The target is the hydrogen peroxide-inducible genes activator from Pseudomonadota, a bacterial transcription regulator; the binder is a nanobody. The site poses a mixed chemical problem. Leucines, alanines and Phe45 offer a greasy surface, while Gln47, His70, Ser71 and stretches of exposed backbone offer polar groups. A binder has to cover the first without leaving the second unanswered. Structures and outcomes alike are computed, read from predicted complexes scored at the binding interface, and none is measured.

Residues are numbered straight along each chain, not by an antibody scheme.

Target sequence: MTTLNLGNLATFRLVVQRGSFSAAADALGISQPAVSLQVRQLEQFLQTRLLERTGRGIKATAAGMALLAHSGRSIGR

Starting nanobody, the first baseline: EVQLVESGGGLVQTGDSLRLSCAASGSTSGISFMAWFRQAPGKQRELVARVIGGSDIYYADFAKVRFTISRDTAKQTVYLQMSSLRPEDTAVYYCAVIQRYSLYWGQGTQVTVSS

Predicted complex (target, then binder):
């Protein structure tokens, strides 16, 4: 059975919001490898990259931004 | 909350075509991902095709030649056009959407392809 934990979406949003895996991990109280794994599981489920490395850190891809978009109520980017 | 209604499944023969529909109703704002998955007996549910936003489309390898996903944004409906069906396509086909960090599944529609 293919399973997606709803927490994986929240973890992804937090990584985008905080700009790094380590900052998201600190906020969640879990390890950075666990954060990375949750995002990769989400990417595998959706069959797309959601994050990209820039010279200034990590940001959402166009697909990642589309996934995070909410009409009138956003908890992050 | 969004409500999903799937239709279009059935029993068909090898080589036939089917068009699956998934209509999203209720509170439909904030839908950012729509997809078709399938699950054959004894196997894990697998992605068939998905659309992110308005135009970011992906097909699994088994689907990319024979299946087409499309979205009617005005009707909030996603379609899966299936052509050249084979017995190995036999499965329950599920519609899935992501709305505001929540994942919703339809109840599934059975597709059975006989030889």
């Amino acid at each position: 059975m293919t399973t997606l934990n709803l927490g994986n979406l929240a973890t992804f949003r937090l990584v985008v919001q905080r700009g790094s895996f380590s900052a998201a991990a600190d906020a969640l109280g879990i390890s950075q490898p666990a954060v990375s794994l949750q995002v990769r599981q989400l990417e595998q489920f959706l069959q797309t990259r959601l994050l990209e490395r820039t010279g200034r850190g990590i940001k959402a891809t166009a697909a990642g931004m589309a996934l995070l978009a909410h009409s009138g109520r956003s908890i992050g980017r | 909350e969004v409500q999903l209604v799937e239709s279009g499944g059935g029993l068909v023969q090898t080589g036939d075509s089917l068009r699956l529909s998934c209509a999203a109703s209720g509170s439909t704002s904030g839908i950012s991902f729509m997809a078709w998955f399938r699950q054959a007996p004894g196997k894990q549910r697998e992605l068939v095709a998905r659309v992110i936003g308005g135009s970011d489309i992906y097909y699994a390898d088994f689907a990319k030649v024979r299946f087409t996903i499309s979205r009617d944004t005005a009707k909030q409906t996603v379609y899966l056009q299936m052509s050249s069906l084979r017995p190995e396509d036999t499965a329950v086909y599920y519609c899935a959407v992501i709305q505001r960090y929540s994942l919703y599944w339809g109840q599934g529609t059975q597709v059975t392809v006989s030889s």

## Round 1: S32N/F33M

Problem: In the binder's first loop (CDR1), Ser32 hydrogen-bonds to the backbone of the target's Leu67 and rests against that residue. Its neighbor Phe33 covers the target's Phe45 and Leu46. Would one anticipate the S32N/F33M variant to bind the target less well than the baseline?

Solution: No; better binding is predicted, and both replacements join the baseline. Asn32 keeps Ser32's contacts, while Met33 touches Leu46 but no longer Phe45. Nearby, binder Ile52 gains Ala66 and Leu67 and gives up Thr48. That shift toward greasier neighbors may help, but the two replacements came together, so neither earns the credit alone.

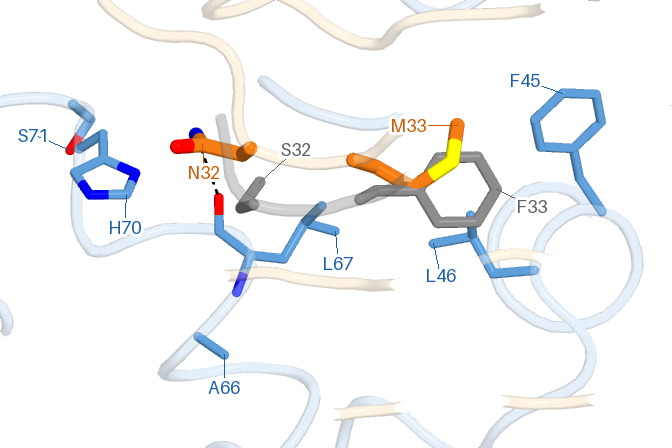
S32N/F33M in close-up, old side chains gray and new ones orange, near the target's Phe45, Leu46, Ala66, Leu67, His70 and Ser71 in blue. Only one of the repeated predictions is pictured each time, with dashes for its possible hydrogen bonds; the discussion ignores those that don't recur across predictions.

## Round 2: I98V

Problem: Ile98, in the binder's third loop (CDR3), nestles against the target's Leu9 and Leu67. Valine is one carbon shorter. If the I98V variant were made, would it be predicted to lose grip on the target?

Solution: Yes, its grip is predicted to loosen, and the baseline stands. Val98 makes only marginal contact with the same two leucines. The likely reason is size: the shorter side chain fills less of the greasy space.

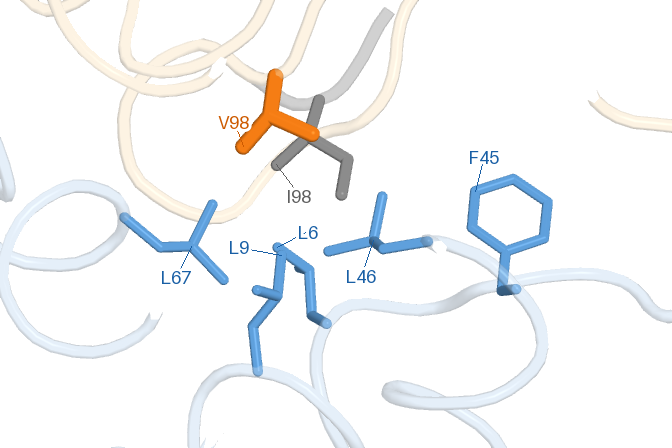
I98V in close-up, with the target's Leu6, Leu9, Phe45, Leu46 and Leu67.

## Round 3: L103Q

Problem: Leu103, also in CDR3, lies against the target's Phe45. Glutamine is similar in length but ends in a polar amide. Can I order L103Q without worrying about a predicted loss of binding?

Solution: No, predicted binding drops, and the baseline is unchanged. Contact count does not explain it, since Gln103 touches Leu4 as well as Phe45. Polarity is the likelier cause: an amide is a poor partner for two greasy side chains.

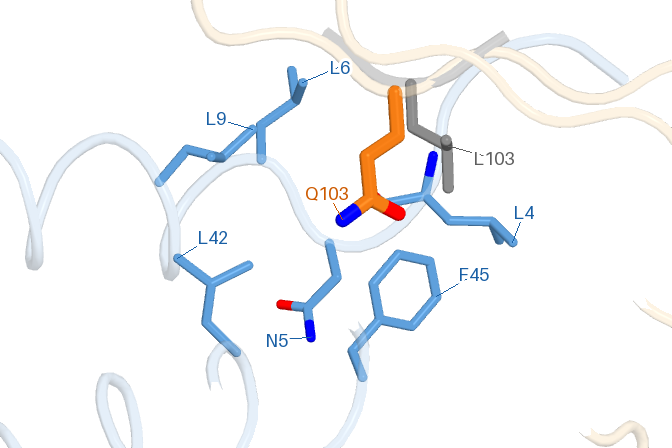
L103Q in close-up, with the target's Leu4, Asn5, Leu6, Leu9, Leu42 and Phe45.

## Round 4: I52D/Y58L

Problem: Two residues of the second loop (CDR2) change. Ile52 sits against the target's Ala66 and Leu67; Tyr58 both hydrogen-bonds to Gln47 and lies against it. Would one anticipate the I52D/Y58L variant to bind less well than the baseline?

Solution: Yes, much weaker binding is predicted, and the baseline remains. The model no longer places the binder with confidence, so there are no new contacts to read. A negative charge at a greasy spot is a plausible cause, but the pair cannot be separated here.

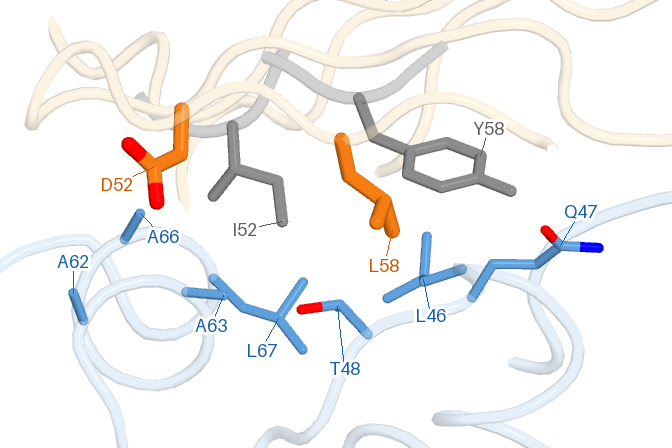
I52D/Y58L in close-up, with the target's Leu46, Gln47, Thr48, Ala62, Ala63, Ala66 and Leu67.

## Round 5: G30T

Problem: Gly30, in CDR1, has no side chain and only grazes the target's His70. Threonine adds a small one with a hydroxyl. If the G30T variant were made, would it be predicted to lose grip?

Solution: No, its grip is predicted to tighten, and Thr30 enters the baseline. Yet Thr30 itself still only grazes His70. The visible change is next door, where Asn32 gains a hydrogen bond to the backbone of the target's Ala66. Whether that accounts for the gain is uncertain.

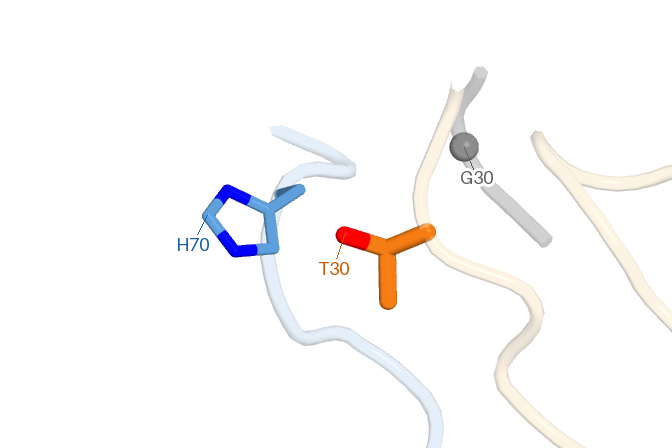
G30T in close-up, with the target's His70.

## Round 6: Y58L/S102I

Problem: Tyr58 again holds the target's Gln47 by a hydrogen bond and by contact. Ser102, in CDR3, lies at the fringe of Thr3 and Leu6. Can I order Y58L/S102I without worrying about a predicted loss of binding?

Solution: No, a large drop is predicted, and the baseline holds. Leu58 still rests on Gln47 but has lost the hydrogen bond, which a purely greasy side chain cannot make. Ile102 remains peripheral, near Leu6 and Leu9. Arg50 gains a hydrogen bond to Thr48, evidently without rescuing the design. The lost bond is a reasonable suspect, though the replacements were not tested apart.

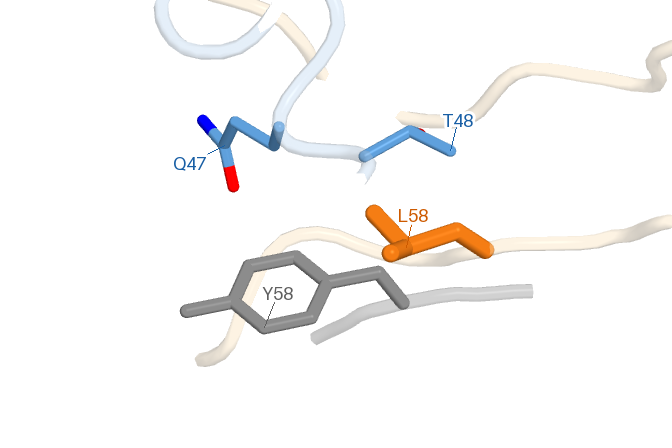
Y58L in close-up, with the target's Gln47 and Thr48.

## Round 7: G53K/D56F

Problem: Gly53 and Asp56, both in CDR2, skim the target's Ala66 and Ala63 respectively. Both replacements are far bulkier. Would one anticipate the G53K/D56F variant to bind less well than the baseline?

Solution: Yes, weaker binding is predicted, and the baseline stays. This happens despite more contact: Lys53 now covers Ala66, and Phe56 spreads over Ala62, Ala63 and Ala66. The contacts do not explain the loss; they show only that added coverage is no guarantee of a better prediction.

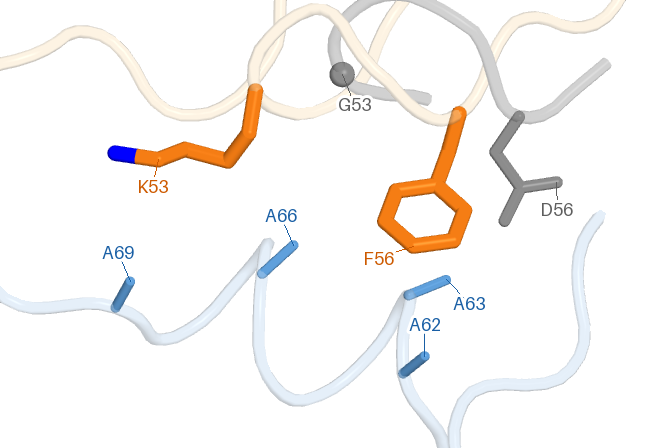
G53K/D56F in close-up, with the target's Ala62, Ala63, Ala66 and Ala69.

## Round 8: N32S

Problem: In the current baseline, the Asn32 side chain hydrogen-bonds to the backbone of the target's Ala66, Leu67 and Ala69, and also touches Leu67. N32S restores the original serine. If the variant were made, would it be predicted to lose grip?

Solution: Yes, its grip is predicted to loosen, so Asn32 stays. Ser32 touches Leu67 and His70 but makes none of those hydrogen bonds, and Ile98 loses its contact with Leu67. Serine's shorter side chain probably reaches the backbone less well in this setting.

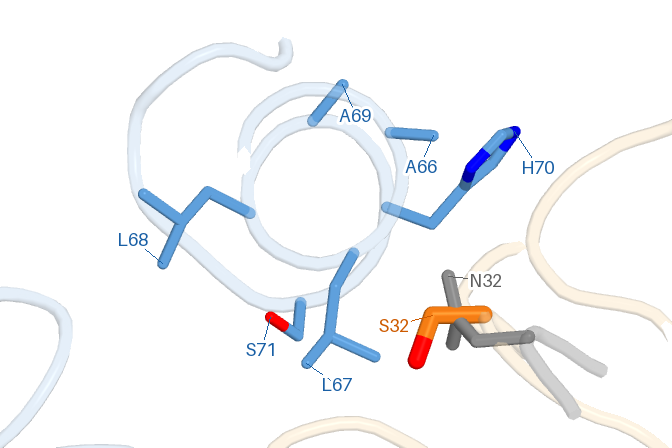
N32S in close-up, with the target's Ala66, Leu67, Leu68, Ala69, His70 and Ser71.

## Round 9: N32D

Problem: The same Asn32, with the same three backbone partners, becomes aspartate: nearly identical in size, but negatively charged. Can I order N32D without worrying about a predicted loss of binding?

Solution: No, a large drop is predicted, and the baseline is untouched. No trustworthy placement of the binder emerges, so its contacts cannot be compared. As size barely changes, the charge is the likely culprit.

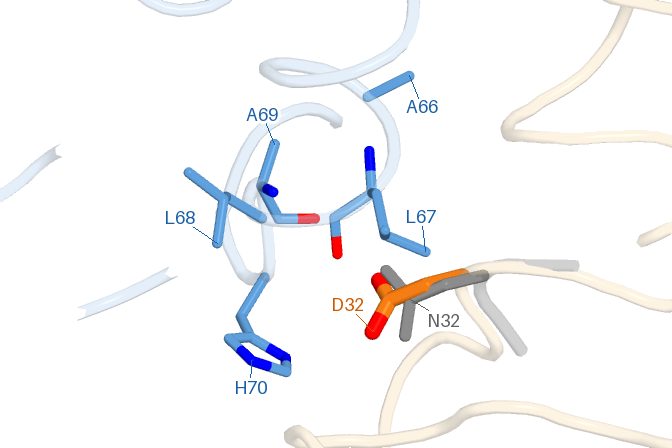
N32D in close-up, with the target's Ala66, Leu67, Leu68, Ala69 and His70.

## Round 10: T30Q

Problem: Thr30 only skims the target's His70. Glutamine is longer and carries an amide. Would one anticipate the T30Q variant to bind less well than the baseline?

Solution: No, comparable binding is predicted, and the baseline keeps Thr30. Gln30 does reach His70, with a hydrogen bond and close contact, but Asn32 loses its hydrogen bond to the backbone of Ala66. The gain and the loss may roughly cancel.

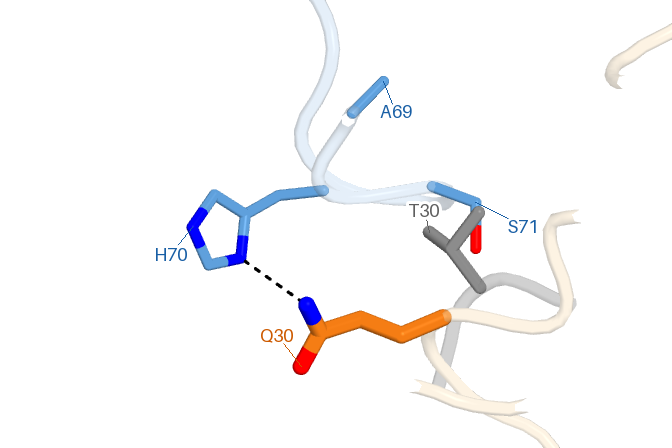
T30Q in close-up, the old binder laid onto the new pose, with the target's Ala69, His70 and Ser71.

## Round 11: R50S

Problem: Arg50, in CDR2, sends its side chain to hydrogen-bond with the backbone of the target's Leu46 and Gln47. Serine is short and uncharged. If the R50S variant were made, would it be predicted to lose grip?

Solution: Yes, its grip is predicted to loosen greatly, and the baseline remains. The binder settles in a different pose, with Ser50 merely near Ala66. Serine is probably too short to replace arginine's reach to that backbone.

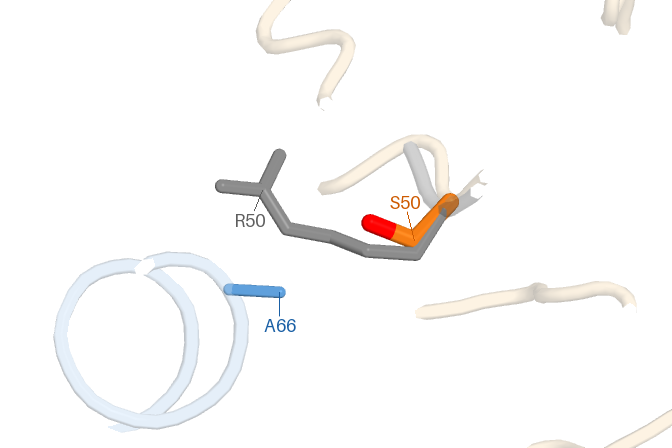
R50S in close-up, the old binder laid onto the new pose, with the target's Ala66.

## Round 12: Y58R

Problem: Tyr58 hydrogen-bonds to the target's Gln47 and lies against it. Arginine is also long and polar, but charged and not aromatic. Can I order Y58R without worrying about a predicted loss of binding?

Solution: No, predicted binding drops, and Tyr58 stays in the baseline. Arg58 hydrogen-bonds to the backbone of Gln47 but loses the close contact, while Arg50 newly touches Thr48. The likely shortfall is the tyrosine ring's coverage of Gln47, which one hydrogen bond does not replace.

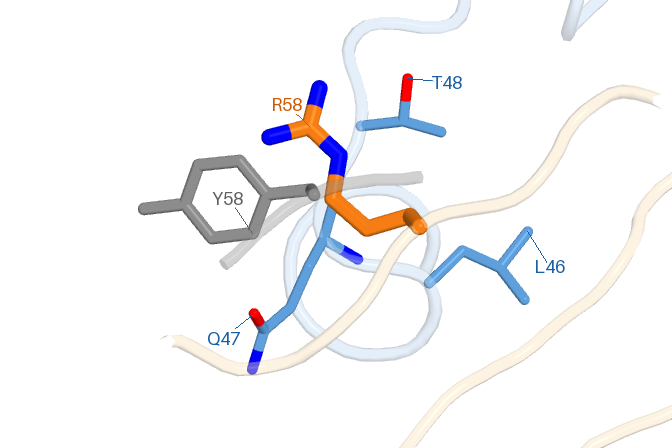
Y58R in close-up, with the target's Leu46, Gln47 and Thr48.

## Round 13: Y101L

Problem: Tyr101, in CDR3, rests on the target's Leu9 and Arg13 and hydrogen-bonds to Arg13. Leucine would give up both ring and hydroxyl. Would one anticipate the Y101L variant to bind less well than the baseline?

Solution: No; far better binding is predicted, and Leu101 joins the baseline. It covers the same two residues without the hydrogen bond, and binder Gln44 gains one to the backbone of Met1. A smaller, wholly greasy side chain may simply suit Leu9 better, though the contacts alone do not account for so large a gain.

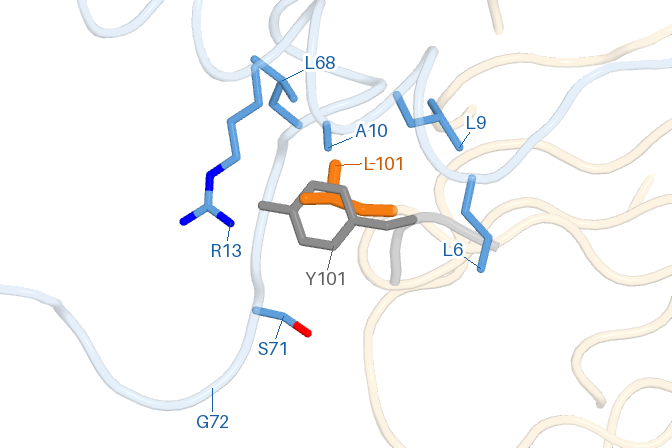
Y101L in close-up, with the target's Leu6, Leu9, Ala10, Arg13, Leu68, Ser71 and Gly72.

## Round 14: G53E

Problem: Gly53 lies at the edge of the target's Ala66. Glutamate brings length and a negative charge. If the G53E variant were made, would it be predicted to lose grip?

Solution: Yes, its grip is predicted to loosen, and the baseline stands. Glu53 gains no real contact of its own. Thr30 now touches Ser71 and Ser55 touches Ala63, but Gln44 loses its bond to Met1, Ile52 leaves Leu46 and Leu103 leaves Leu4. A charged group probably finds little to pair with beside Ala66.

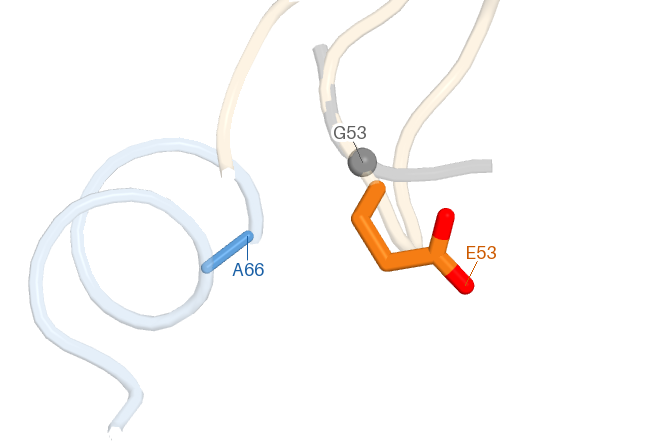
G53E in close-up, with the target's Ala66.

## Round 15: I52V/L103F

Problem: Ile52 touches the target's Leu46 and Ala63; Leu103 touches Leu4 and Phe45. Both replacements remain greasy, one smaller and one larger. Can I order I52V/L103F without worrying about a predicted loss of binding?

Solution: No, a large drop is predicted, and the baseline is kept. The binder has no reliable modelled position. Since greasiness is preserved, size and shape are the likelier problem, but which replacement does the harm is unknown.

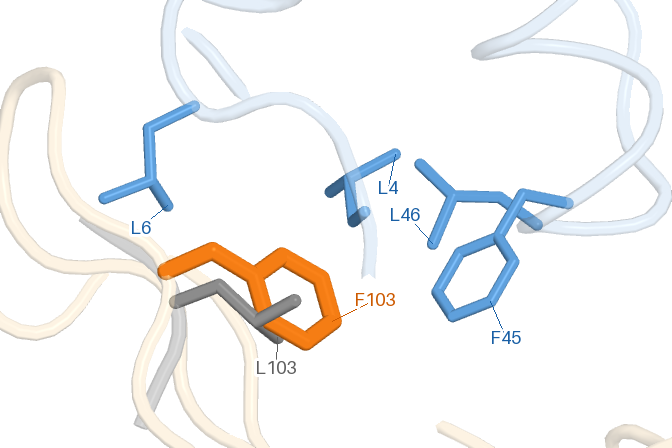
L103F in close-up, with the target's Leu4, Leu6, Phe45 and Leu46.

## Round 16: M33F/R50L

Problem: Met33 touches the target's Leu46, and Arg50 hydrogen-bonds to the backbone of Leu46 and Gln47. Would one anticipate the M33F/R50L variant to bind less well than the baseline?

Solution: Yes, much weaker binding is predicted, and the baseline does not change. Once more the model settles on no dependable pose. Leucine cannot make arginine's hydrogen bonds, which fits the large loss already predicted for R50S, but Phe33 may contribute too.

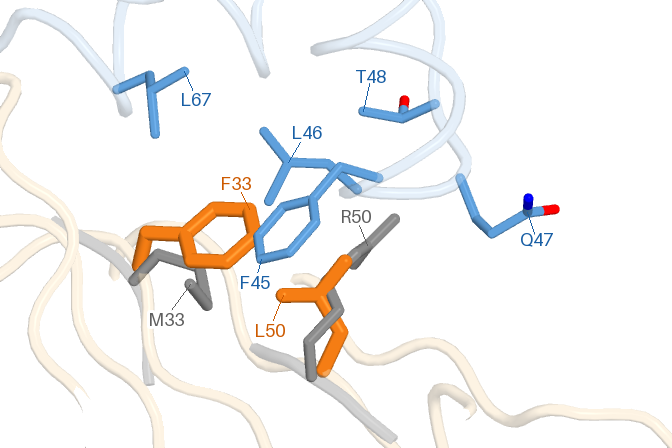
M33F/R50L in close-up, the variant laid onto the earlier design's pose, with the target's Phe45, Leu46, Gln47, Thr48 and Leu67.

## The best design

The overall best is the baseline from round 13: the starting nanobody with G30T/S32N/F33M/Y101L. It is predicted to bind far better than the start.

Final sequence: EVQLVESGGGLVQTGDSLRLSCAASGSTSTINMMAWFRQAPGKQRELVARVIGGSDIYYADFAKVRFTISRDTAKQTVYLQMSSLRPEDTAVYYCAVIQRLSLYWGQGTQVTVSS

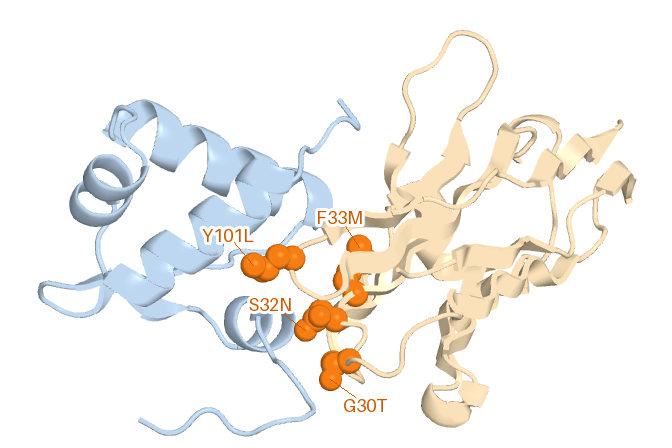
The whole final complex, target pale blue and binder pale orange, with the side chains that differ from the start as orange spheres.

## What this target wants from a binder

The predictions favor a greasy core ringed by precise polar contacts. At 98, isoleucine is favored over valine against Leu9 and Leu67. At 101, leucine is strongly favored over tyrosine beside Leu9 and Arg13. At 103, leucine suits Leu4 and Phe45 better than glutamine, and phenylalanine is suspect. Ile52 also looks worth keeping, though it was only ever changed alongside another residue.

The polar positions are just as demanding. Position 32 favors a neutral asparagine that reaches the backbone from Ala66 to Ala69; serine does less well, and aspartate far worse. Position 50 wants arginine for the backbone of Leu46 and Gln47. Position 58 wants tyrosine, which both covers Gln47 and bonds to it. Position 30 is more forgiving: threonine and glutamine are predicted to perform alike, and threonine better than glycine.

What to avoid is charge at 32, probably charge at 52, and bulk at 53, where glutamate alone and lysine paired with D56F both fare worse. More contact is not in itself a better design.